# A nanobody on the helices of a DUF4168 protein

The surface our nanobody covered was made mostly of helices, with aromatic and aliphatic side chains set among charged ones. It belonged to a DUF4168 domain-containing protein from Bacteroidota. The structures were computed, as was every gain or loss in binding, and no experiment checked them.

Here is the target sequence: MKKNISLLLLALICMTALQAQESMAEQQARLDSSQRVLMKDSLQMTDAQVDTVFAIRNRHWEAIAAVRANSTITVAQQQEQFEMLKQETYAAMRTALGTTLFDRYTQLISSRAQRRNNANAAAPLTGANN

And here is the starting nanobody: QVQLVESGGGLVQAGGSLRLSCAASGLTSSFKLMGWFRQAPGKEREFVAAIASDGRTNYADSVKGRFTISRDNSKNTQYLQMNSLKPEDTAVYYCAAVLFGNSLRAEFFAYWGQGTQVTVSS

Numbering ran sequentially along each chain, with no antibody scheme. A script chose the substitutions, and each design was compared with the incumbent, the best design up to that point.

## CDR3 and its surroundings

The first design combined Y to R at position 59, in CDR2, with Y to R at position 111, in CDR3. Y59 had only grazed target Q27, while Y111 had rested against target Q79 and F82. The pair came out far behind in the prediction, with no reliable binding pose. Losing the aromatic contact with F82 may have mattered, but neither substitution was tried alone.

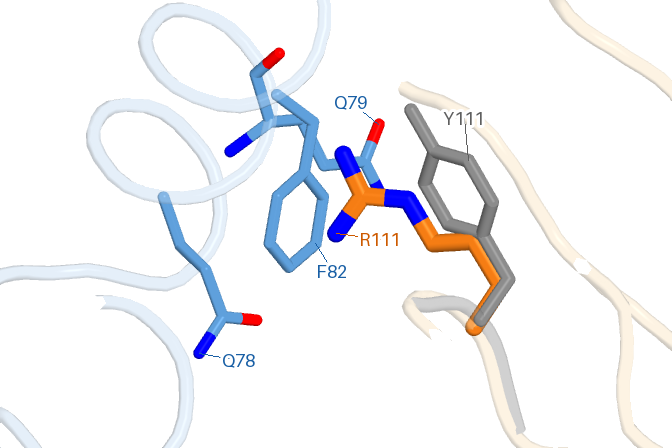
Y to R at position 111, overlaid on the earlier pose near target Q79 and F82, with the old side chain gray, the new one orange and target residues blue. Throughout, dashed lines are the polar contacts of just the one model drawn; only those that persist from model to model count as bonds in the text.

Next came L to F at position 99, where the leucine had packed against target F82. The prediction put this design far behind. The phenylalanine lay against target K86 instead, and the whole pose shifted. Binder R105 reached target M24, but binder K32 left target I109, and the backbone hydrogen bonds from binder F100 to target W61 and binder N102 to target Q28 disappeared. The rigid ring probably unsettled the loop.

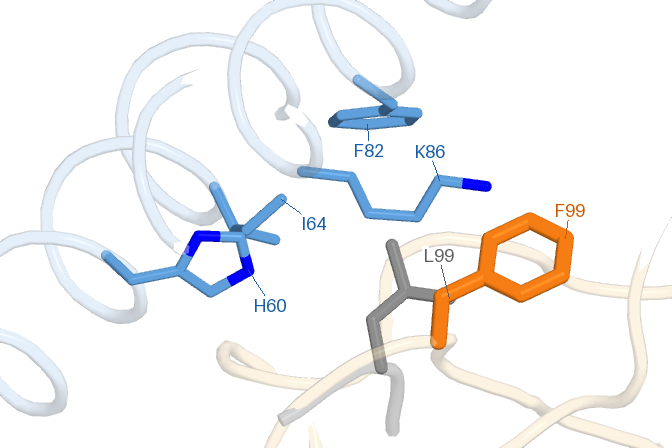
L to F at position 99, with target H60, I64, F82 and K86.

The same leucine, the one against target F82, was replaced again by L to Q at position 99. This came out ahead in the prediction and became the incumbent. Like phenylalanine, glutamine packed on target K86 and cost binder K32 its contact with target I109, but the two backbone hydrogen bonds survived. A flexible, neutral amide plausibly suited a spot between an aromatic ring and a lysine.

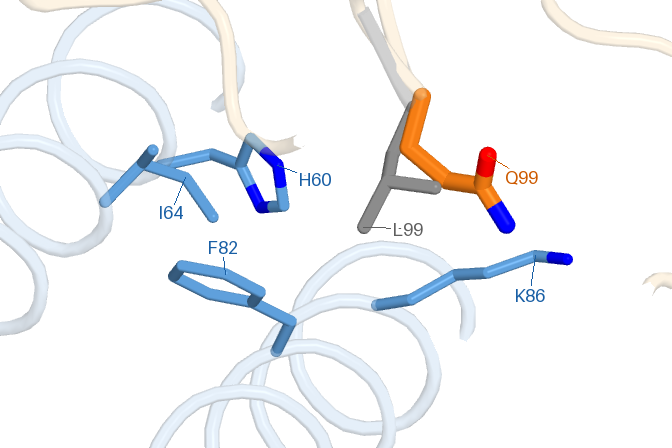
L to Q at position 99, with target H60, I64, F82 and K86.

With Q99 in place, we had E to R at position 107, where the glutamate had leaned on target A65. The design finished far behind in the prediction and had no dependable pose. A contact with alanine explained little, though the target's nearby R68 might have disfavored a positive charge.

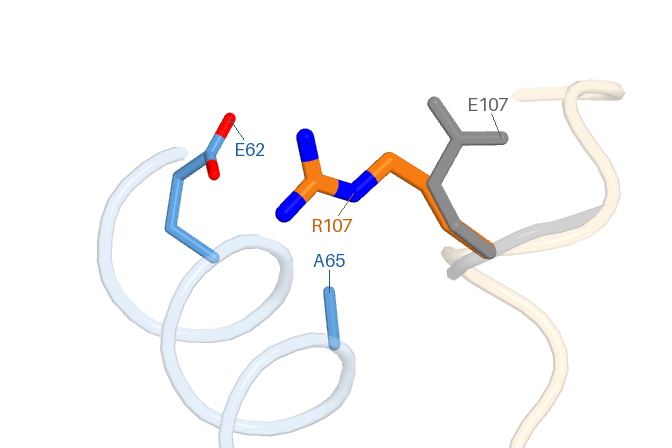
E to R at position 107, overlaid on the earlier pose beside target E62 and A65.

Then N to L at position 102 arrived with F to M at position 108. N102 had made a backbone hydrogen bond to target Q28, and F108 had covered target W61, E62 and A65. Together they came out behind in the prediction. L102 kept the hydrogen bond and added packing on target L31 and Q35, while M108 held only W61. The extra packing did not yield a net gain, and the two effects could not be separated.

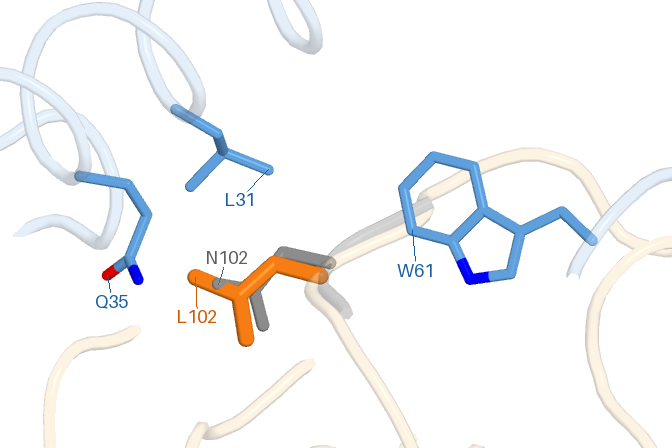
N to L at position 102, with target L31, Q35 and W61.

Now consider A to F at position 110. The alanine had nestled against target I64 and F82, its backbone hydrogen-bonded to target R68. In the prediction, the design fell far behind. No convincing pose emerged, most likely because a space that fitted a methyl group could not take a ring.

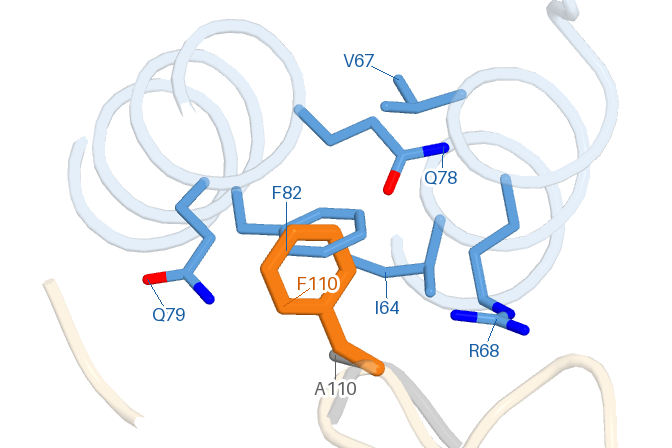
A to F at position 110, overlaid on the earlier pose among target I64, R68, Q79 and F82.

## CDR1 and the middle of CDR3

In CDR1, S to D at position 29 replaced a serine that had hydrogen-bonded to target K86. The predicted result was about level, so the incumbent stayed. The aspartate merely brushed target K86 and Y90, and binder D54 lost its backbone hydrogen bond to target R116. Putting an acid near a lysine had not been enough to make a salt bridge.

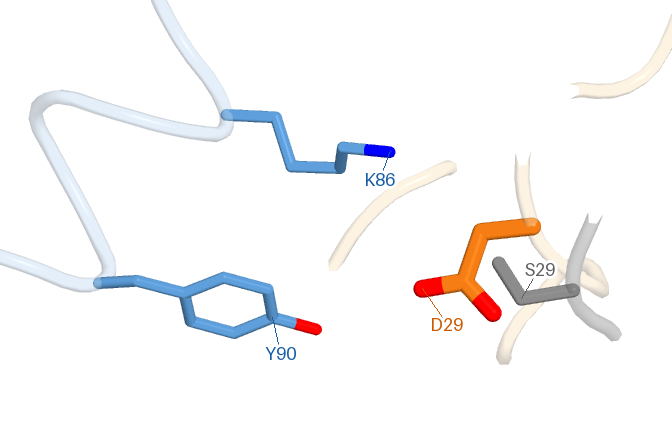
S to D at position 29, with target K86 and Y90.

Another design paired G to M at position 101 with L to M at position 104. G101 had lightly touched target R57 and W61. L104 had packed on target M24, Q27 and L31, with a backbone hydrogen bond to target Q28. This pair landed far behind in the prediction, without a trustworthy pose. The loop may have needed glycine's small size and backbone freedom, leucine's branched shape, or both.

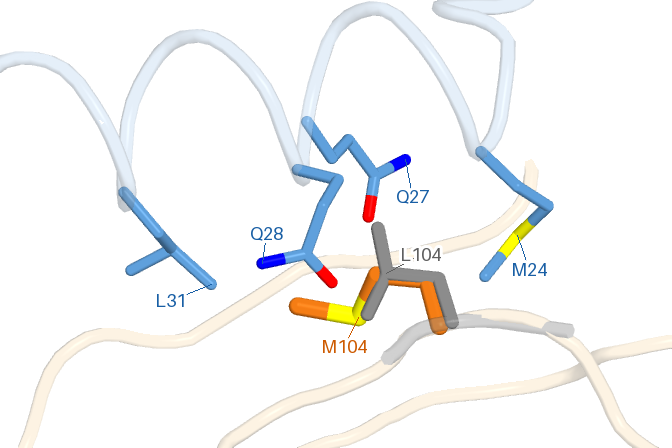
L to M at position 104, with target M24, Q27, Q28 and L31.

We then saw Q to R at position 99, replacing the glutamine that lay along target K86. Arginine came out far behind in the prediction, and the binder found no settled placement. Repulsion from the lysine was a likely cause. Size could also have contributed, since both large residues tried here fared poorly.

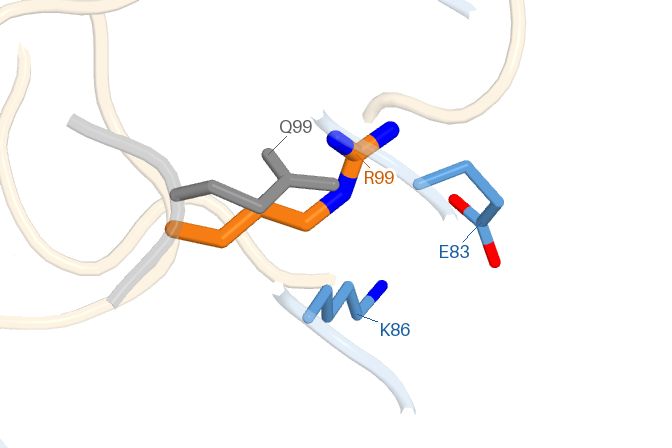
Q to R at position 99, overlaid on the earlier pose near target E83 and K86.

## CDR2 and the face around target W61

F to T at position 108 came by itself, removing the ring that had spanned target W61, E62 and A65. The prediction left it far behind. Threonine touched only W61, and binder F100 lost its backbone hydrogen bond to that tryptophan. A short, branched side chain may have supported the loop poorly.

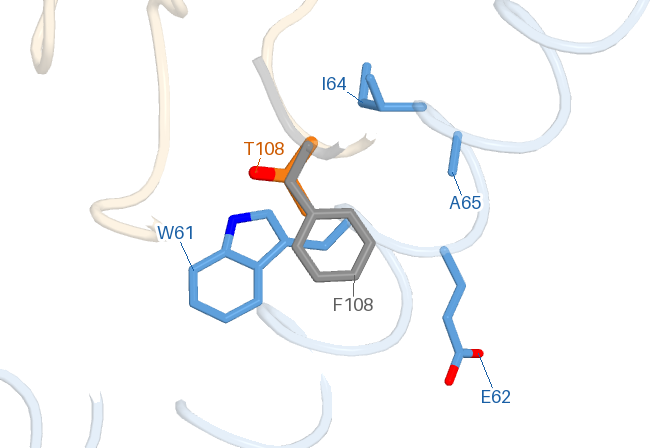
F to T at position 108, with target W61, E62, I64 and A65.

The following design joined Y to G at position 59 with F to W at position 108. The tyrosine had been in faint contact with target Q27, and the phenylalanine had lain across target W61, E62 and A65. The combination came out behind in the prediction. G59 formed a backbone-to-backbone hydrogen bond with target T126, while W108, despite its size, packed only on W61. Either a more flexible backbone at 59 or excess bulk at 108 could have been responsible.

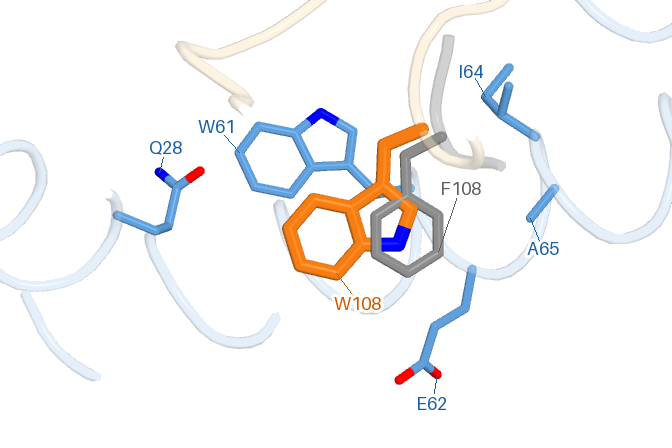
F to W at position 108, with target Q28, W61, E62 and A65.

In CDR2, S to I at position 53 changed a serine that had scarcely reached target I109 and A113. This design moved ahead in the prediction and took over as incumbent. The isoleucine packed on A113. Binder D54 picked up packing on target R112 while losing its backbone bond to target R116, and binder D61 hydrogen-bonded to the backbone of target E22. A larger nonpolar side chain seemed to fill a loose, hydrophobic edge of the interface.

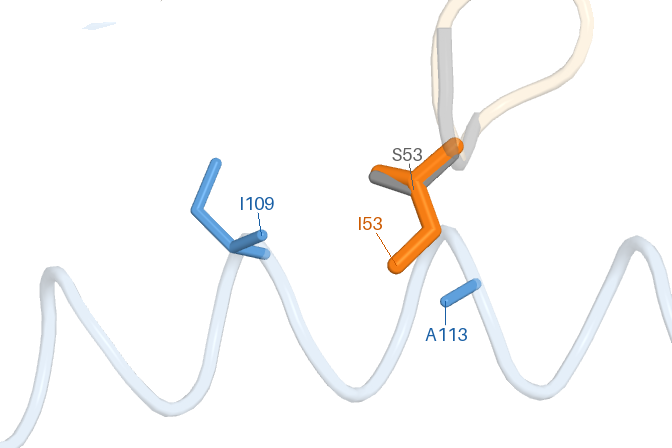
S to I at position 53, with target I109 and A113.

On that background came L to E at position 104 and F to L at position 108. L104 had sat among target M24, Q27 and L31, and F108 against target W61, E62 and A65. The design came out far behind in the prediction, with no credible pose. Burying a charge beside methionine and leucine would have been costly, though the lost ring might also have mattered.

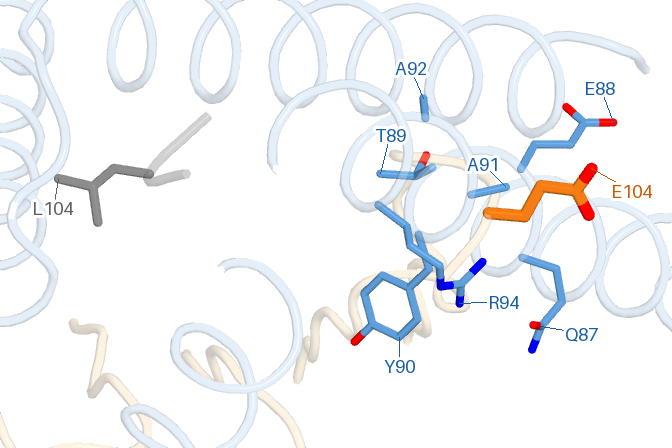
L to E at position 104, overlaid on the earlier pose, with target residues including Q87, T89, Y90 and R94.

Next, V to Q at position 98 accompanied F to H at position 108. V98 had only skimmed target W61, while F108 had packed on it and on target E62 and A65. The prediction placed the pair ahead, making it the incumbent. Q98 hydrogen-bonded to W61, and H108 packed on W61 alone. Elsewhere, binder Q1 met target Q79, and binder T28 hydrogen-bonded to target E83.

The tryptophan now had both a polar partner and a ring, a plausible advantage, although neither substitution could be credited separately. Histidine had given up the same two contacts as methionine, threonine and tryptophan, so that loss alone did not explain the earlier setbacks.

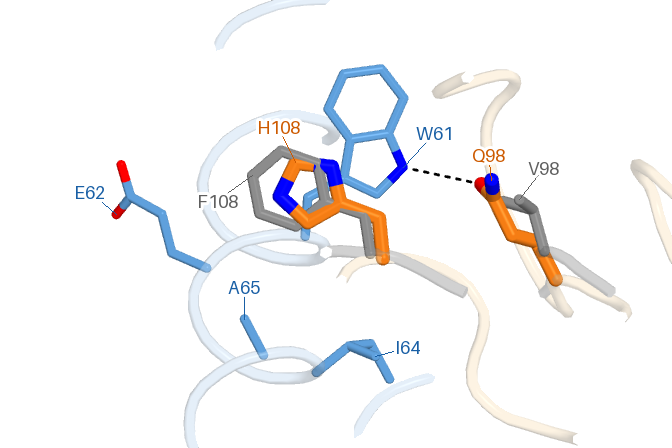
V to Q at position 98 and F to H at position 108, with target W61, E62, I64 and A65.

## CDR3 beside target Q28 and R68

E to R at position 107 returned in this new setting, where the glutamate still rested on target A65. Once more it came out far behind in the prediction, lacking a reliable pose. Seeing this on two backgrounds strengthened the case against arginine, without revealing whether charge or size was the cause.

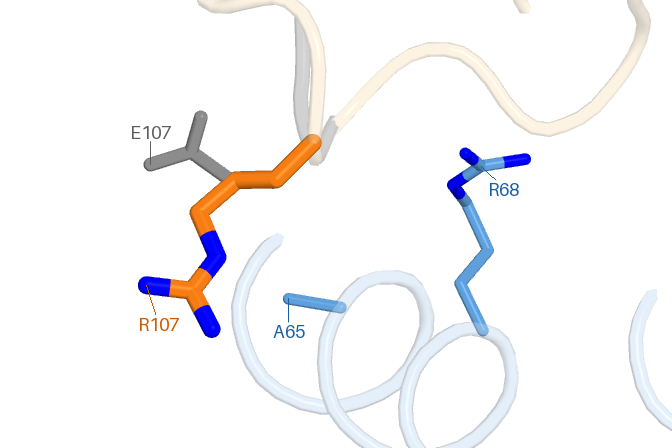
E to R at position 107, overlaid on the earlier pose beside target A65 and R68.

Then came N to F at position 102. By now the asparagine made hydrogen bonds to target Q28 and R57, besides its backbone bond to Q28. The design ran roughly even in the prediction and was not kept. Phenylalanine retained the backbone bond and packed on target Q35, and binder D61 packed on target E22. However, binder Q1 left target Q79, and binder Q99 lost the packing and the hydrogen bond it had acquired with target F82. New packing apparently offset the lost contacts.

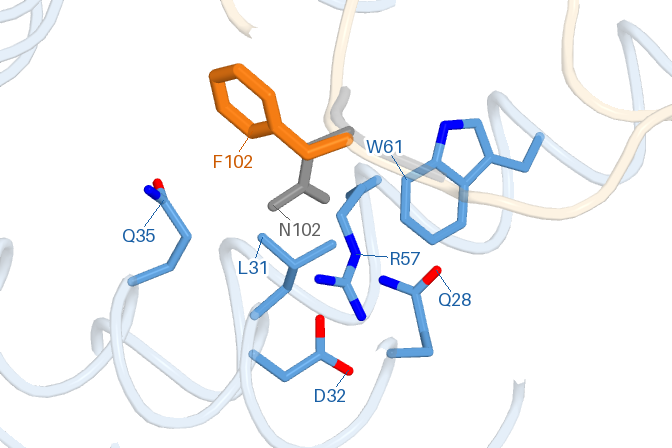
N to F at position 102, with target Q28, L31, Q35 and R57.

A to E at position 106 altered a residue with no consistent target contact. The prediction had it about level, and the incumbent remained. E106 made a backbone hydrogen bond to target R68, but no salt bridge, and the same Q1 and Q99 contacts were lost. The added charge seemed to have found no partner.

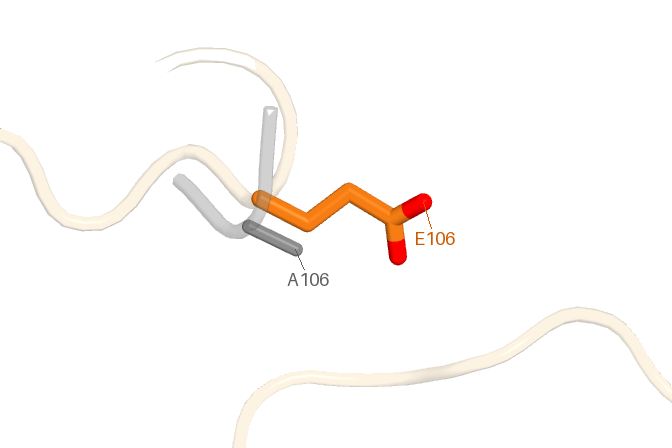
A to E at position 106, with no target residue close enough to draw.

## What this surface asked of a binder

The best design overall carried S to I at position 53, V to Q at position 98, L to Q at position 99 and F to H at position 108. It came out far ahead of the starting nanobody in the prediction, with a confidently modelled interface.

Its sequence was: QVQLVESGGGLVQAGGSLRLSCAASGLTSSFKLMGWFRQAPGKEREFVAAIAIDGRTNYADSVKGRFTISRDNSKNTQYLQMNSLKPEDTAVYYCAAQQFGNSLRAEHFAYWGQGTQVTVSS

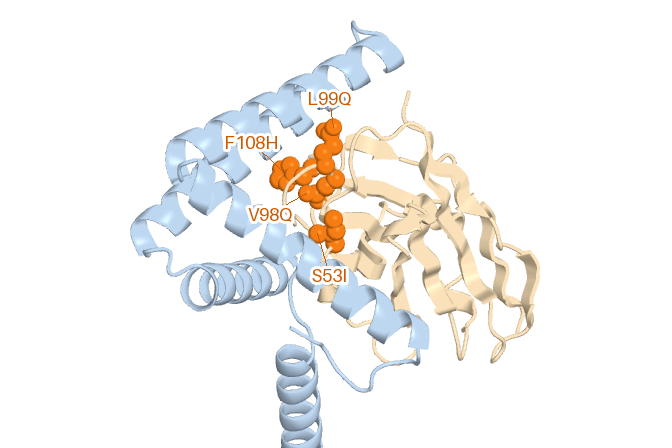
The final complex, with the target pale blue, the binder pale orange and the side chains that differ from the start as orange spheres.

CDR3 carried most of that interface. Binder F100, never varied, packed among target R57, H60, T89, Y90 and M93, while L104 covered target M24, Q27 and L31, and Y111 lay on target Q79 and F82. Around them, binder T28 and S29 hydrogen-bonded to target K86, and binder D54 formed a salt bridge with target R112.

The predictions favored neutral glutamine at 99 beside target F82 and K86, and glutamine at 98 together with histidine at 108 around target W61. They favored isoleucine at 53, although its packing on target A113 was not among the final model's main contacts. They also supported keeping small alanine at 110, glutamate at 107 and, on evidence from paired substitutions only, G101, L104 and Y111.

Aspartate at 29, phenylalanine at 102 and glutamate at 106 made little predicted difference. What the predictions argued against was arginine at 99 or 107, phenylalanine at 99 or 110, and threonine at 108.